Mutating a minibinder against a GatB/YqeY domain-containing protein

The target was a GatB/YqeY domain-containing protein from Breoghania sp.

Target sequence: MRTRLNAALAEAVENQDKRRAATLRLMLAAINDRADSIRTQGRDGLSTEEILEILHKMVQQREISAAEYENSGQIDLAQQERDEASIILEFLPKQLDEADTEAACQAVVDELGCKGLRDMGRTMAVLRERYEGQMDFTRASCVVKSLLH

Starting binder sequence: SPRAARARRIVAPLLDAIEEELRRLARESRSGGFVEVLMEELRDLQAALDSSEGPSPELIRRTRRLAEFVFNRQ

Co-folded model of the target and the binder:
């Protein structure tokens, strides 16, 4: 991930794309800050999941700000927040919406032949493996429970 | 222009505060990677503030975003 972000930053700087460069610098800074904190605690490097969590939080912050700007009639500011979020989203897996999440849960339950709550662990393990960083697994677990009667 | 002068009066103190905080974090931190990347953004903002075109709305937004990141980490 960091190699991709550094390459994208170098390109954005070369192209004089100031908004993109600024956003990429904040992404790298957030990752580096967490990595430094982990290293001072005696742990090695960030996992892919930890990096994705950082980037998802950054997207969420901008989406919240965009909604606030819309509610106050500041449509241009809302769009600018969304433009920054779009830059971050380029580096995240495609996110499943509510309907796609339900469809994915159903598909895995059917594929594995799961019939009861004893199968919950196996079902969620497959969902996590296939949809890491794309799905709200708290919500997905609720959907799977309802499917497994 | 009068608007450009007003924007400089708002942005310049923020950039100064950001710079002071980043230098403080650099003295405290065992890492240069976090501070180094943000110092690059700070230098770009300072250069943009000093340009003959004056501060733009985008400069103000980038400055506020950097301040939010530096002062509201977590």
């Amino acid at each position: 991930m960091r190699t991709r972000l550094n390459a994208a930053l170098a390109e954005a700087v070369e192209n004089q794309d100031k908004r993109r460069a600024a956003t990429l610098r904040l992404m790298l800074a957030a990752i580096n800050d967490r990595a430094d904190s982990i290293r001072t605690q005696g742990r090695d490097g960030l996992s892919t999941e930890e990096i994705l969590e950082i980037l998802h939080k950054m997207v969420q912050q901008r989406e919240i700000s965009a909604a606030e700007y819309e509610n106050s009639g500041q449509i241009d500011l809302a769009q600018q927040e969304r433009d920054e979020a779009s830059i971050i989203l380029e580096f995240l897996p495609k996110q499943l919406d509510e309907a796609d999440t339900e469809a994915a849960c159903q598909a895995v339950v059917d594929e594995l032949g799961c019939k009861g709550l004893r199968d919950m662990g196996r079902t969620m393990a497959v969902l996590r493996e296939r949809y890491e960083g794309q799905m709200d697994f708290t919500r997905a677990s609720c959907v799977v429970k309802s499917l497994l009667h | 222009s009068p608007r450009a002068a007003r924007a400089r009066r708002i942005v310049a103190p923020l950039l100064d505060a950001i710079e002071e905080e980043l230098r403080r974090l650099a003295r405290e931190s065992r890492s240069g990677g976090f501070v180094e990347v943000l110092m690059e953004e700070l230098r770009d903002l300072q250069a943009a503030l000093d340009s003959s075109e004056g501060p733009s709305p985008e400069l103000i937004r980038r400055t506020r975003r950097l301040a939010e990141f530096v002062f509201n980490r977590q």

Every structure and outcome here was predicted by computation, and none was checked by experiment.

When R65→F and F69→L were applied to the starting binder, predicted binding went down sharply. Both positions lay on the binder's third helix. R65 had rested against target L26 and R62 and formed salt bridges with target E81 and E84, while F69 had covered a hydrophobic patch of target L26, A29 and A30. Phenylalanine cannot form those bridges, and leucine offers less surface than an aromatic ring, so either mutation could have hurt. The variant could not be placed reliably on the target. The starting design remained the reference, meaning the best design so far, from which each variant was made and against which it was judged.

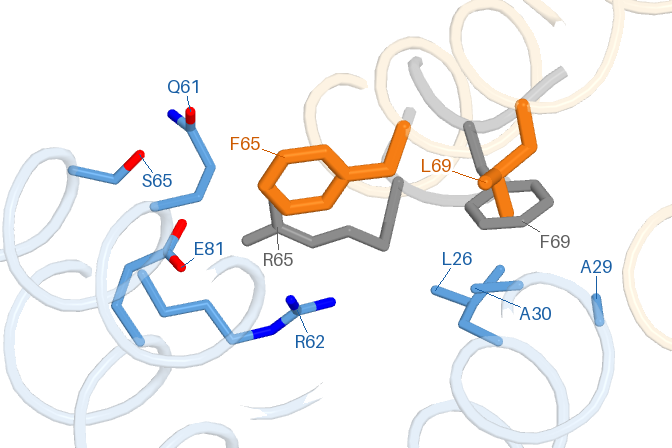
Binder R65→F and F69→L near target L26, A29, A30, R62 and E81, with old side chains in gray, new ones in orange and target residues in blue. Here and below, any dashes link polar atoms that lie close in one sampled model; the description keeps to bonds found in a majority of the models.

The variant with V37→T and D44→E was predicted to bind far less strongly than the reference. On the binder's second helix, T37 kept valine's contact with target R25 and added target A29. D44, on the same helix, had paired with target K18 and R25, but E44 paired only with R25. The longer acid may have been poorly positioned for K18, or threonine's hydroxyl may have suited a nonpolar contact badly. Neither mutation was kept.

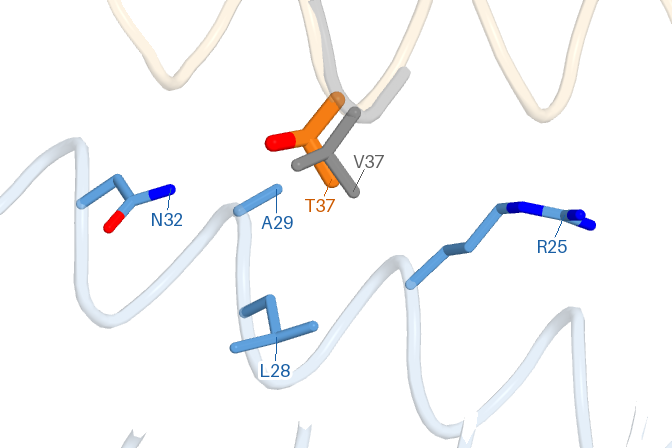
Binder V37→T beside target R25, L28, A29 and N32.

Following R65→N and R73→Y, the modelled complex showed greatly impaired binding. Binder N65 offered a hydrogen bond to target E84 in place of arginine's packing and salt bridges. In the binder's terminal loop, Y73 traded a salt bridge with target D33 for packing against target A30 and D33 and a hydrogen bond to the A30 backbone. Among other shifts, binder D44 lost its bridge to target K18. The new neutral contacts apparently could not replace the charged ones, and the pair was dropped.

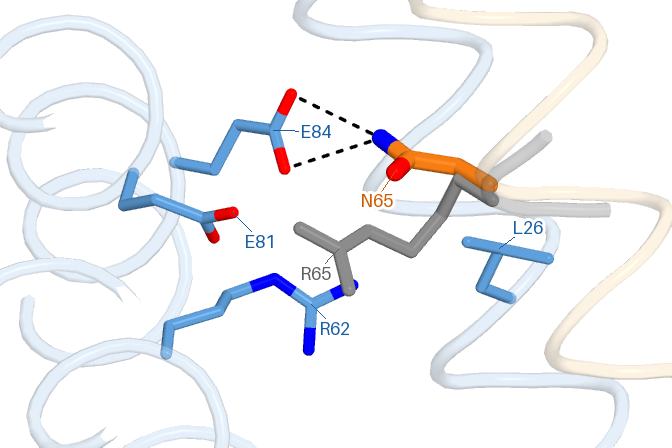
Binder R65→N among target L26, R62, E81 and E84.

With G33→T and R61→T applied, predicted binding stayed about flat. On the binder's second helix, T33 settled against target N32, which glycine had only grazed, and binder F34 also gained contact with N32. On the third helix, T61 kept a hydrogen bond to target Q80, but lost arginine's packing there and its closeness to the like-charged target R19. Gains and losses may have cancelled, or neither mutation mattered much. The reference was unchanged.

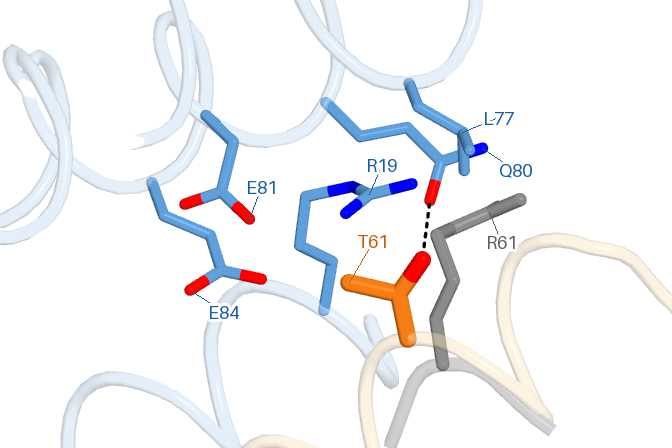
Binder R61→T with target R19, L77, Q80, E81 and E84.

Assessed for binding, the R65→S and F69→Q variant was computed to be much weaker than the reference and was discarded. It had no dependable bound arrangement from which to read contacts. Serine probably could not reproduce binder R65's reach to target E81 and E84, and polar glutamine seemed a poor substitute for a ring lying over target L26, A29 and A30.

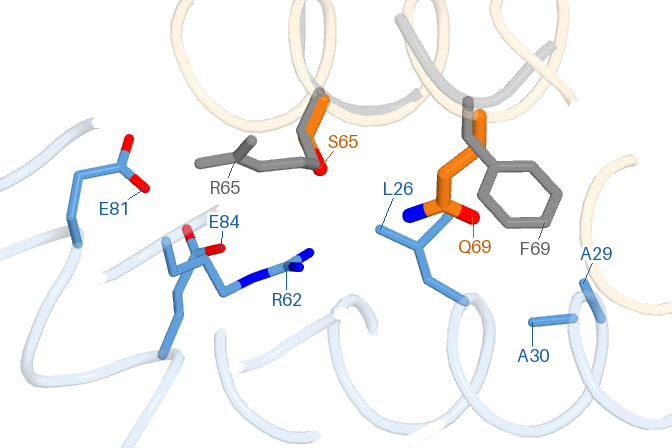
Binder R65→S and F69→Q, with the variant superimposed on the reference's pose, near target L26, A29, A30, R62, E81 and E84.

After S31→G and E41→S, the complex showed impaired predicted binding. Binder S31, in a loop, had hydrogen-bonded to target D36, which glycine hardly reached. On the second helix, binder E41 had leaned on target A22 and paired with target R25, whereas the short, neutral serine only brushed R25. The bridge from binder D44 to target K18 also disappeared. A looser hold on these basic residues was a plausible cause, though the loop mutation may have contributed. Neither went forward.

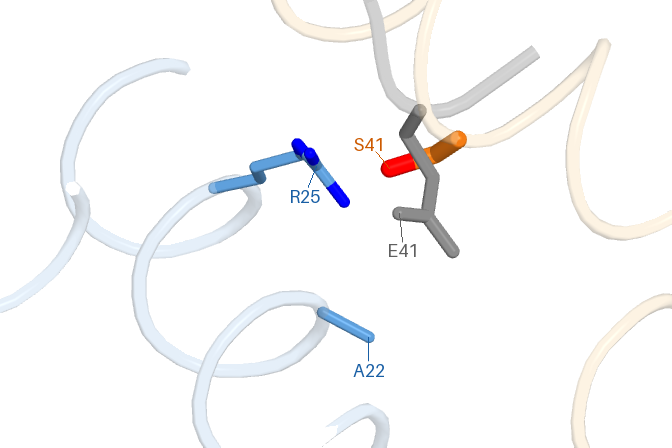
Binder E41→S next to target A22 and R25.

When L38→F and R73→E were introduced, predicted binding fell steeply, and no trustworthy placement emerged. L38, on the binder's second helix, had sat against target A29, where a larger ring might not fit. Glutamate reversed the charge that had paired binder R73 with target D33, probably turning attraction into repulsion. The effects could not be separated, and the reference stood.

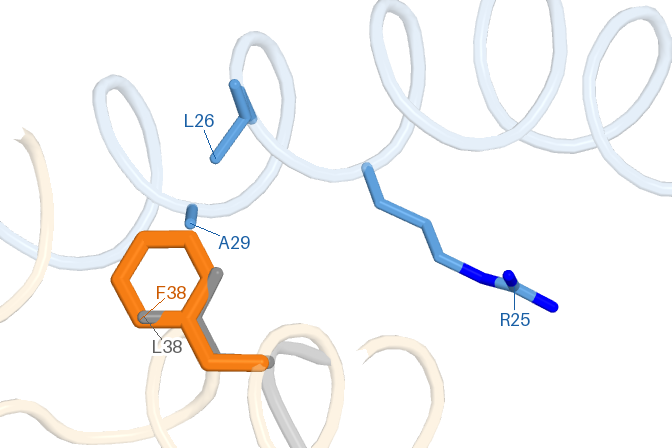
Binder L38→F, with the variant overlaid on the reference's pose, near target R25, L26 and A29.

The E58→N variant was predicted to bind more strongly than the reference. E58, on the binder's third helix, had formed a salt bridge with target R19, while N58 lay against target Q80 instead. Binder R61 no longer sat near R19, and hydrogen bonds from binder R61 to target Q80 and binder S31 to target D36 were lost. One reading is that the old bridge had held the helix in a less favorable position, with like charges close together. A salt bridge, then, need not be a net gain. E58→N was carried forward in the new reference.

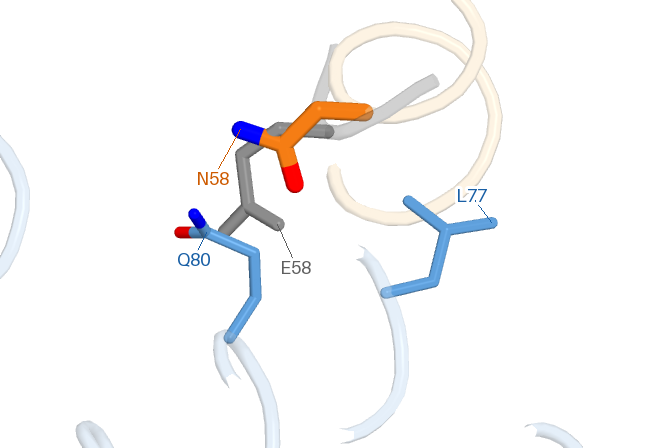
Binder E58→N, with the old binder superimposed on the new pose, beside target L77 and Q80.

Following R65→N alone, the modelled complex showed severely impaired binding. Asparagine still touched target L26 and hydrogen-bonded to target E84, but it lost the packing against target R62 and the salt bridge with target E81. This isolated the importance of binder R65: its length and charge apparently outweighed any repulsion from target R62. That reading also fitted the earlier variants with phenylalanine, asparagine or serine here. The arginine stayed.

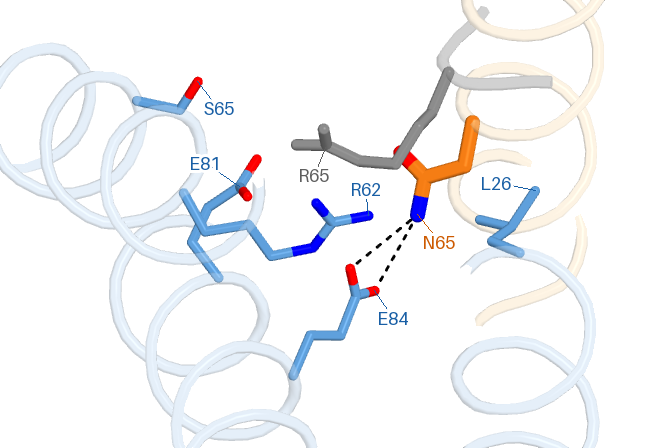
Binder R65→N with target L26, R62, S65, E81 and E84.

With N58→D applied, predicted binding went down. Aspartate is nearly the same shape as asparagine but is charged, and it restored the salt bridge with target R19. Binder R61 again approached R19, exchanging its packing against target Y69 and E81 for contacts with target Q80 and E84, while binder P57 came away from target L77. Both acids at position 58 thus paired with R19 and fared worse than the amide, suggesting that the charge was responsible. N58 was retained.

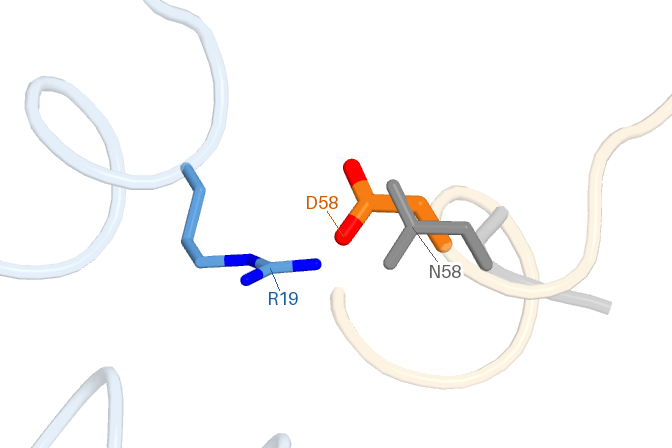
Binder N58→D, with the old binder overlaid on the new pose, near target R19.

The variant combining S31→G and N58→D was computed to bind less strongly than the reference. At binder position 31, both serine and glycine only skimmed target D36. D58 again paired with target R19, accompanied by the same losses of packing at binder P57 and R61. Since N58→D alone had given a similar result, it probably explained this one. Both mutations were set aside.

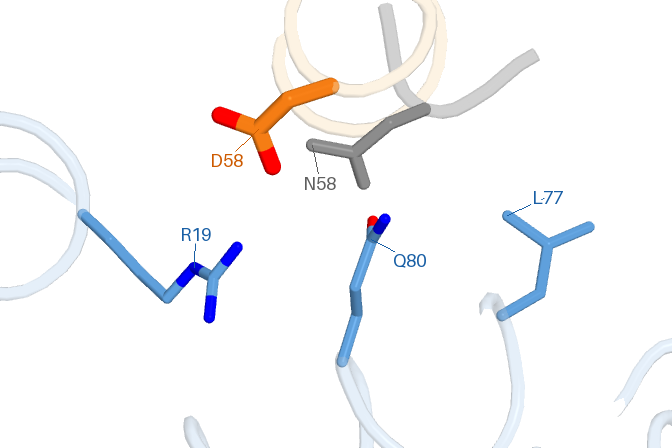
Binder N58→D with target R19, L77 and Q80.

After S31→G and E40→L, predicted binding in the complex was much poorer. E40, on the binder's second helix, had lain against target R25 and formed a salt bridge with it, whereas leucine scarcely met it. Binder D44, P57 and N58 also lost their respective interactions with target K18, L77 and Q80. Contact at position 31 remained marginal, so the missing acid was the likelier cause, although it was not tested alone. The reference held.

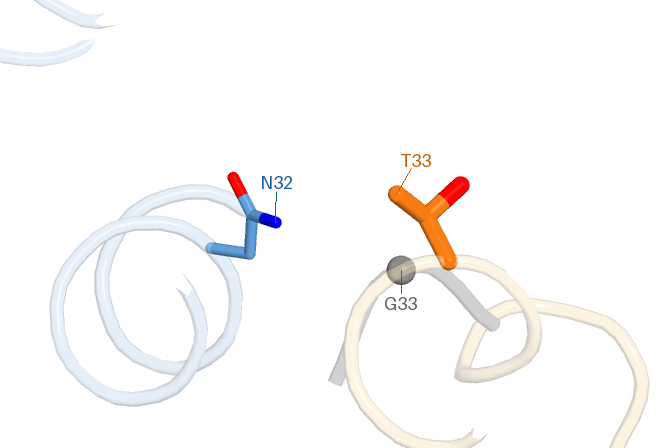
Binder E40→L near target L9 and R25.

When G33→T was applied by itself, predicted binding stayed roughly level. Threonine, like the binder's original glycine, made only glancing contact with target N32. The position appeared to lie at the rim of the interface, with room for a small side chain but little to gain from it. Glycine was kept.

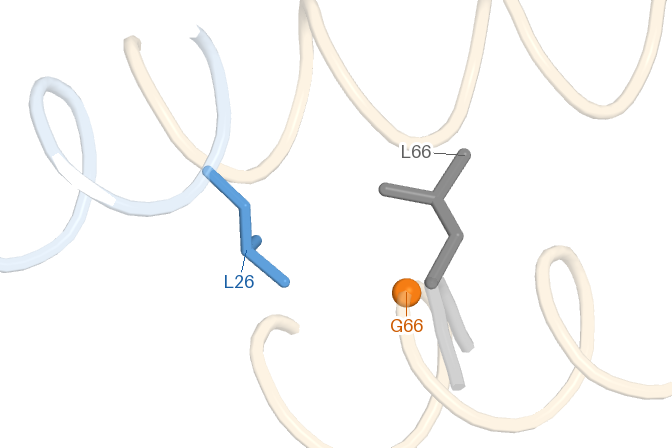
Binder G33→T beside target N32.

The L66→G variant was expected to bind far more weakly than the reference, and its position on the target was uncertain. Direct contacts did not explain this, since binder L66 had hardly touched target L26. Glycine removes hydrophobic bulk and tends to destabilize helices, so the mutation may have loosened the third helix, which presented binder R65 and F69. It was not adopted.

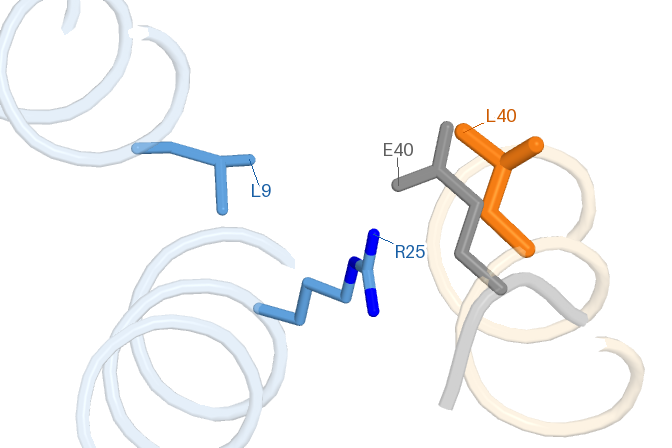
Binder L66→G next to target L26.

Following E41→Q and R73→K, the modelled complex showed impaired binding. Binder Q41 still rested on target A22, but its link to target R25 became a hydrogen bond instead of a salt bridge. Binder K73 kept a positive charge yet barely reached target D33, and binder D44 lost its bridge to target K18. These conservative-looking mutations seemed to sacrifice charge at one site and reach at the other, and neither was kept.

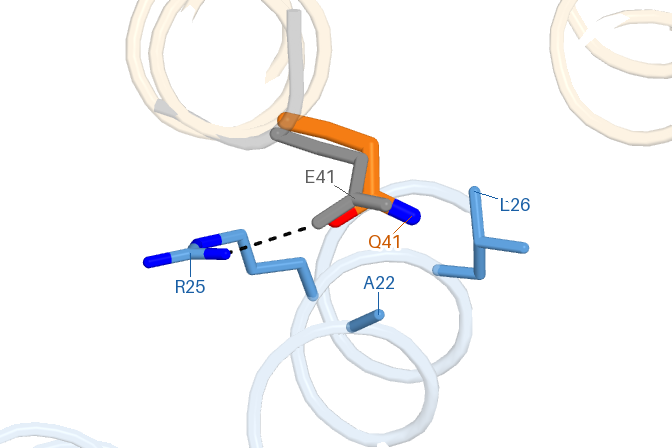
Binder E41→Q with target A22, R25 and L26.

With D44→Y applied, predicted binding declined. Tyrosine lay against target R25 but could not reproduce aspartate's salt bridges to target K18 and R25. Together with the earlier glutamate variant, this suggested that a short acid best suited the spot between those basic residues. D44 stayed in the reference.

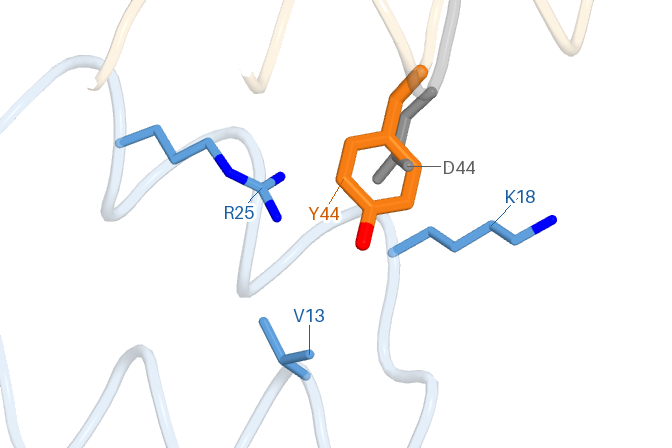
Binder D44→Y among target V13, K18 and R25.

The variant with F34→V and V37→I was predicted to bind more strongly than the reference. On the binder's second helix, V34 kept phenylalanine's contacts with target A29 and D33 and added target N32. I37 stayed against target R25 and reached target L28 in place of A29. Shrinking one hydrophobic side chain while enlarging another a turn away may have improved the fit to the target helix, but neither could be credited alone. Both were carried forward.

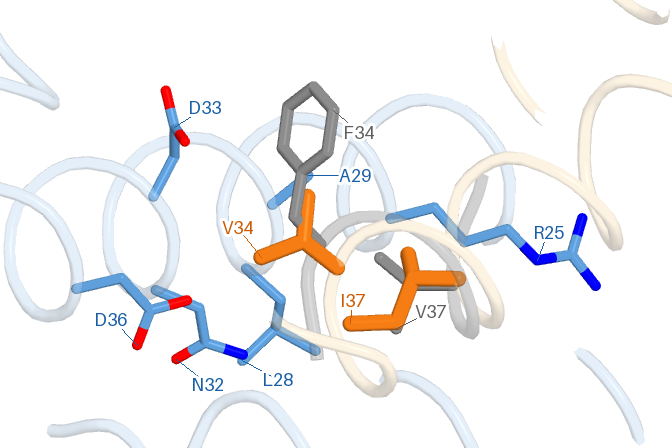
Binder F34→V and V37→I facing target R25, L28, A29, N32, D33 and D36.

The best design overall carried F34→V, V37→I and E58→N. It was predicted to bind far better than the starting design, with a confidently modelled interface.

Final binder sequence: SPRAARARRIVAPLLDAIEEELRRLARESRSGGVVEILMEELRDLQAALDSSEGPSPNLIRRTRRLAEFVFNRQ

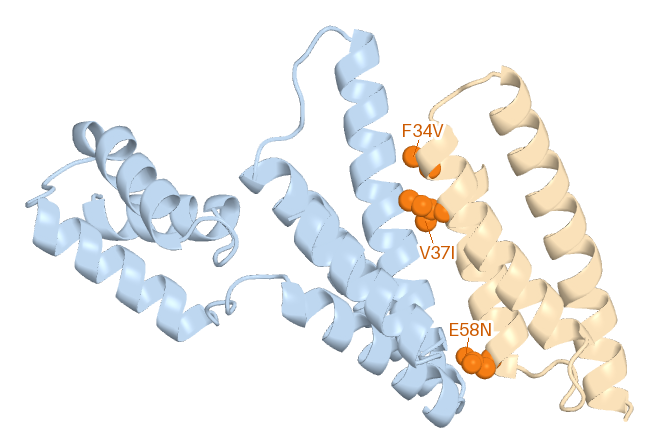
The whole final complex, with the target in pale blue, the binder in pale orange and the side chains that differ from the start as orange spheres.

For this target, the predictions favored a binder with hydrophobic packing flanked by matched charges. On the binder's second helix, that meant acidic E40, E41 and D44 around target R25, with D44 also reaching target K18, and aliphatic V34, I37 and L38 around target L28 and A29. On the third helix, it meant a long, positive R65 directed at target E81, and a neutral N58 against target Q80. Aromatic binder F69 over target L26, A29 and A30, and binder R73 paired with target D33, also appeared useful, though they were changed only alongside other residues. Binder R61 ended up bridging target E81 and E84, but was never shown to be essential.

The predictions argued against an acid at binder position 58, any of the tested replacements for binder R65, and removing the acids facing target K18 and R25. They also disfavored glycine at binder position 66, where leucine seemed to support the interface while contributing little direct contact.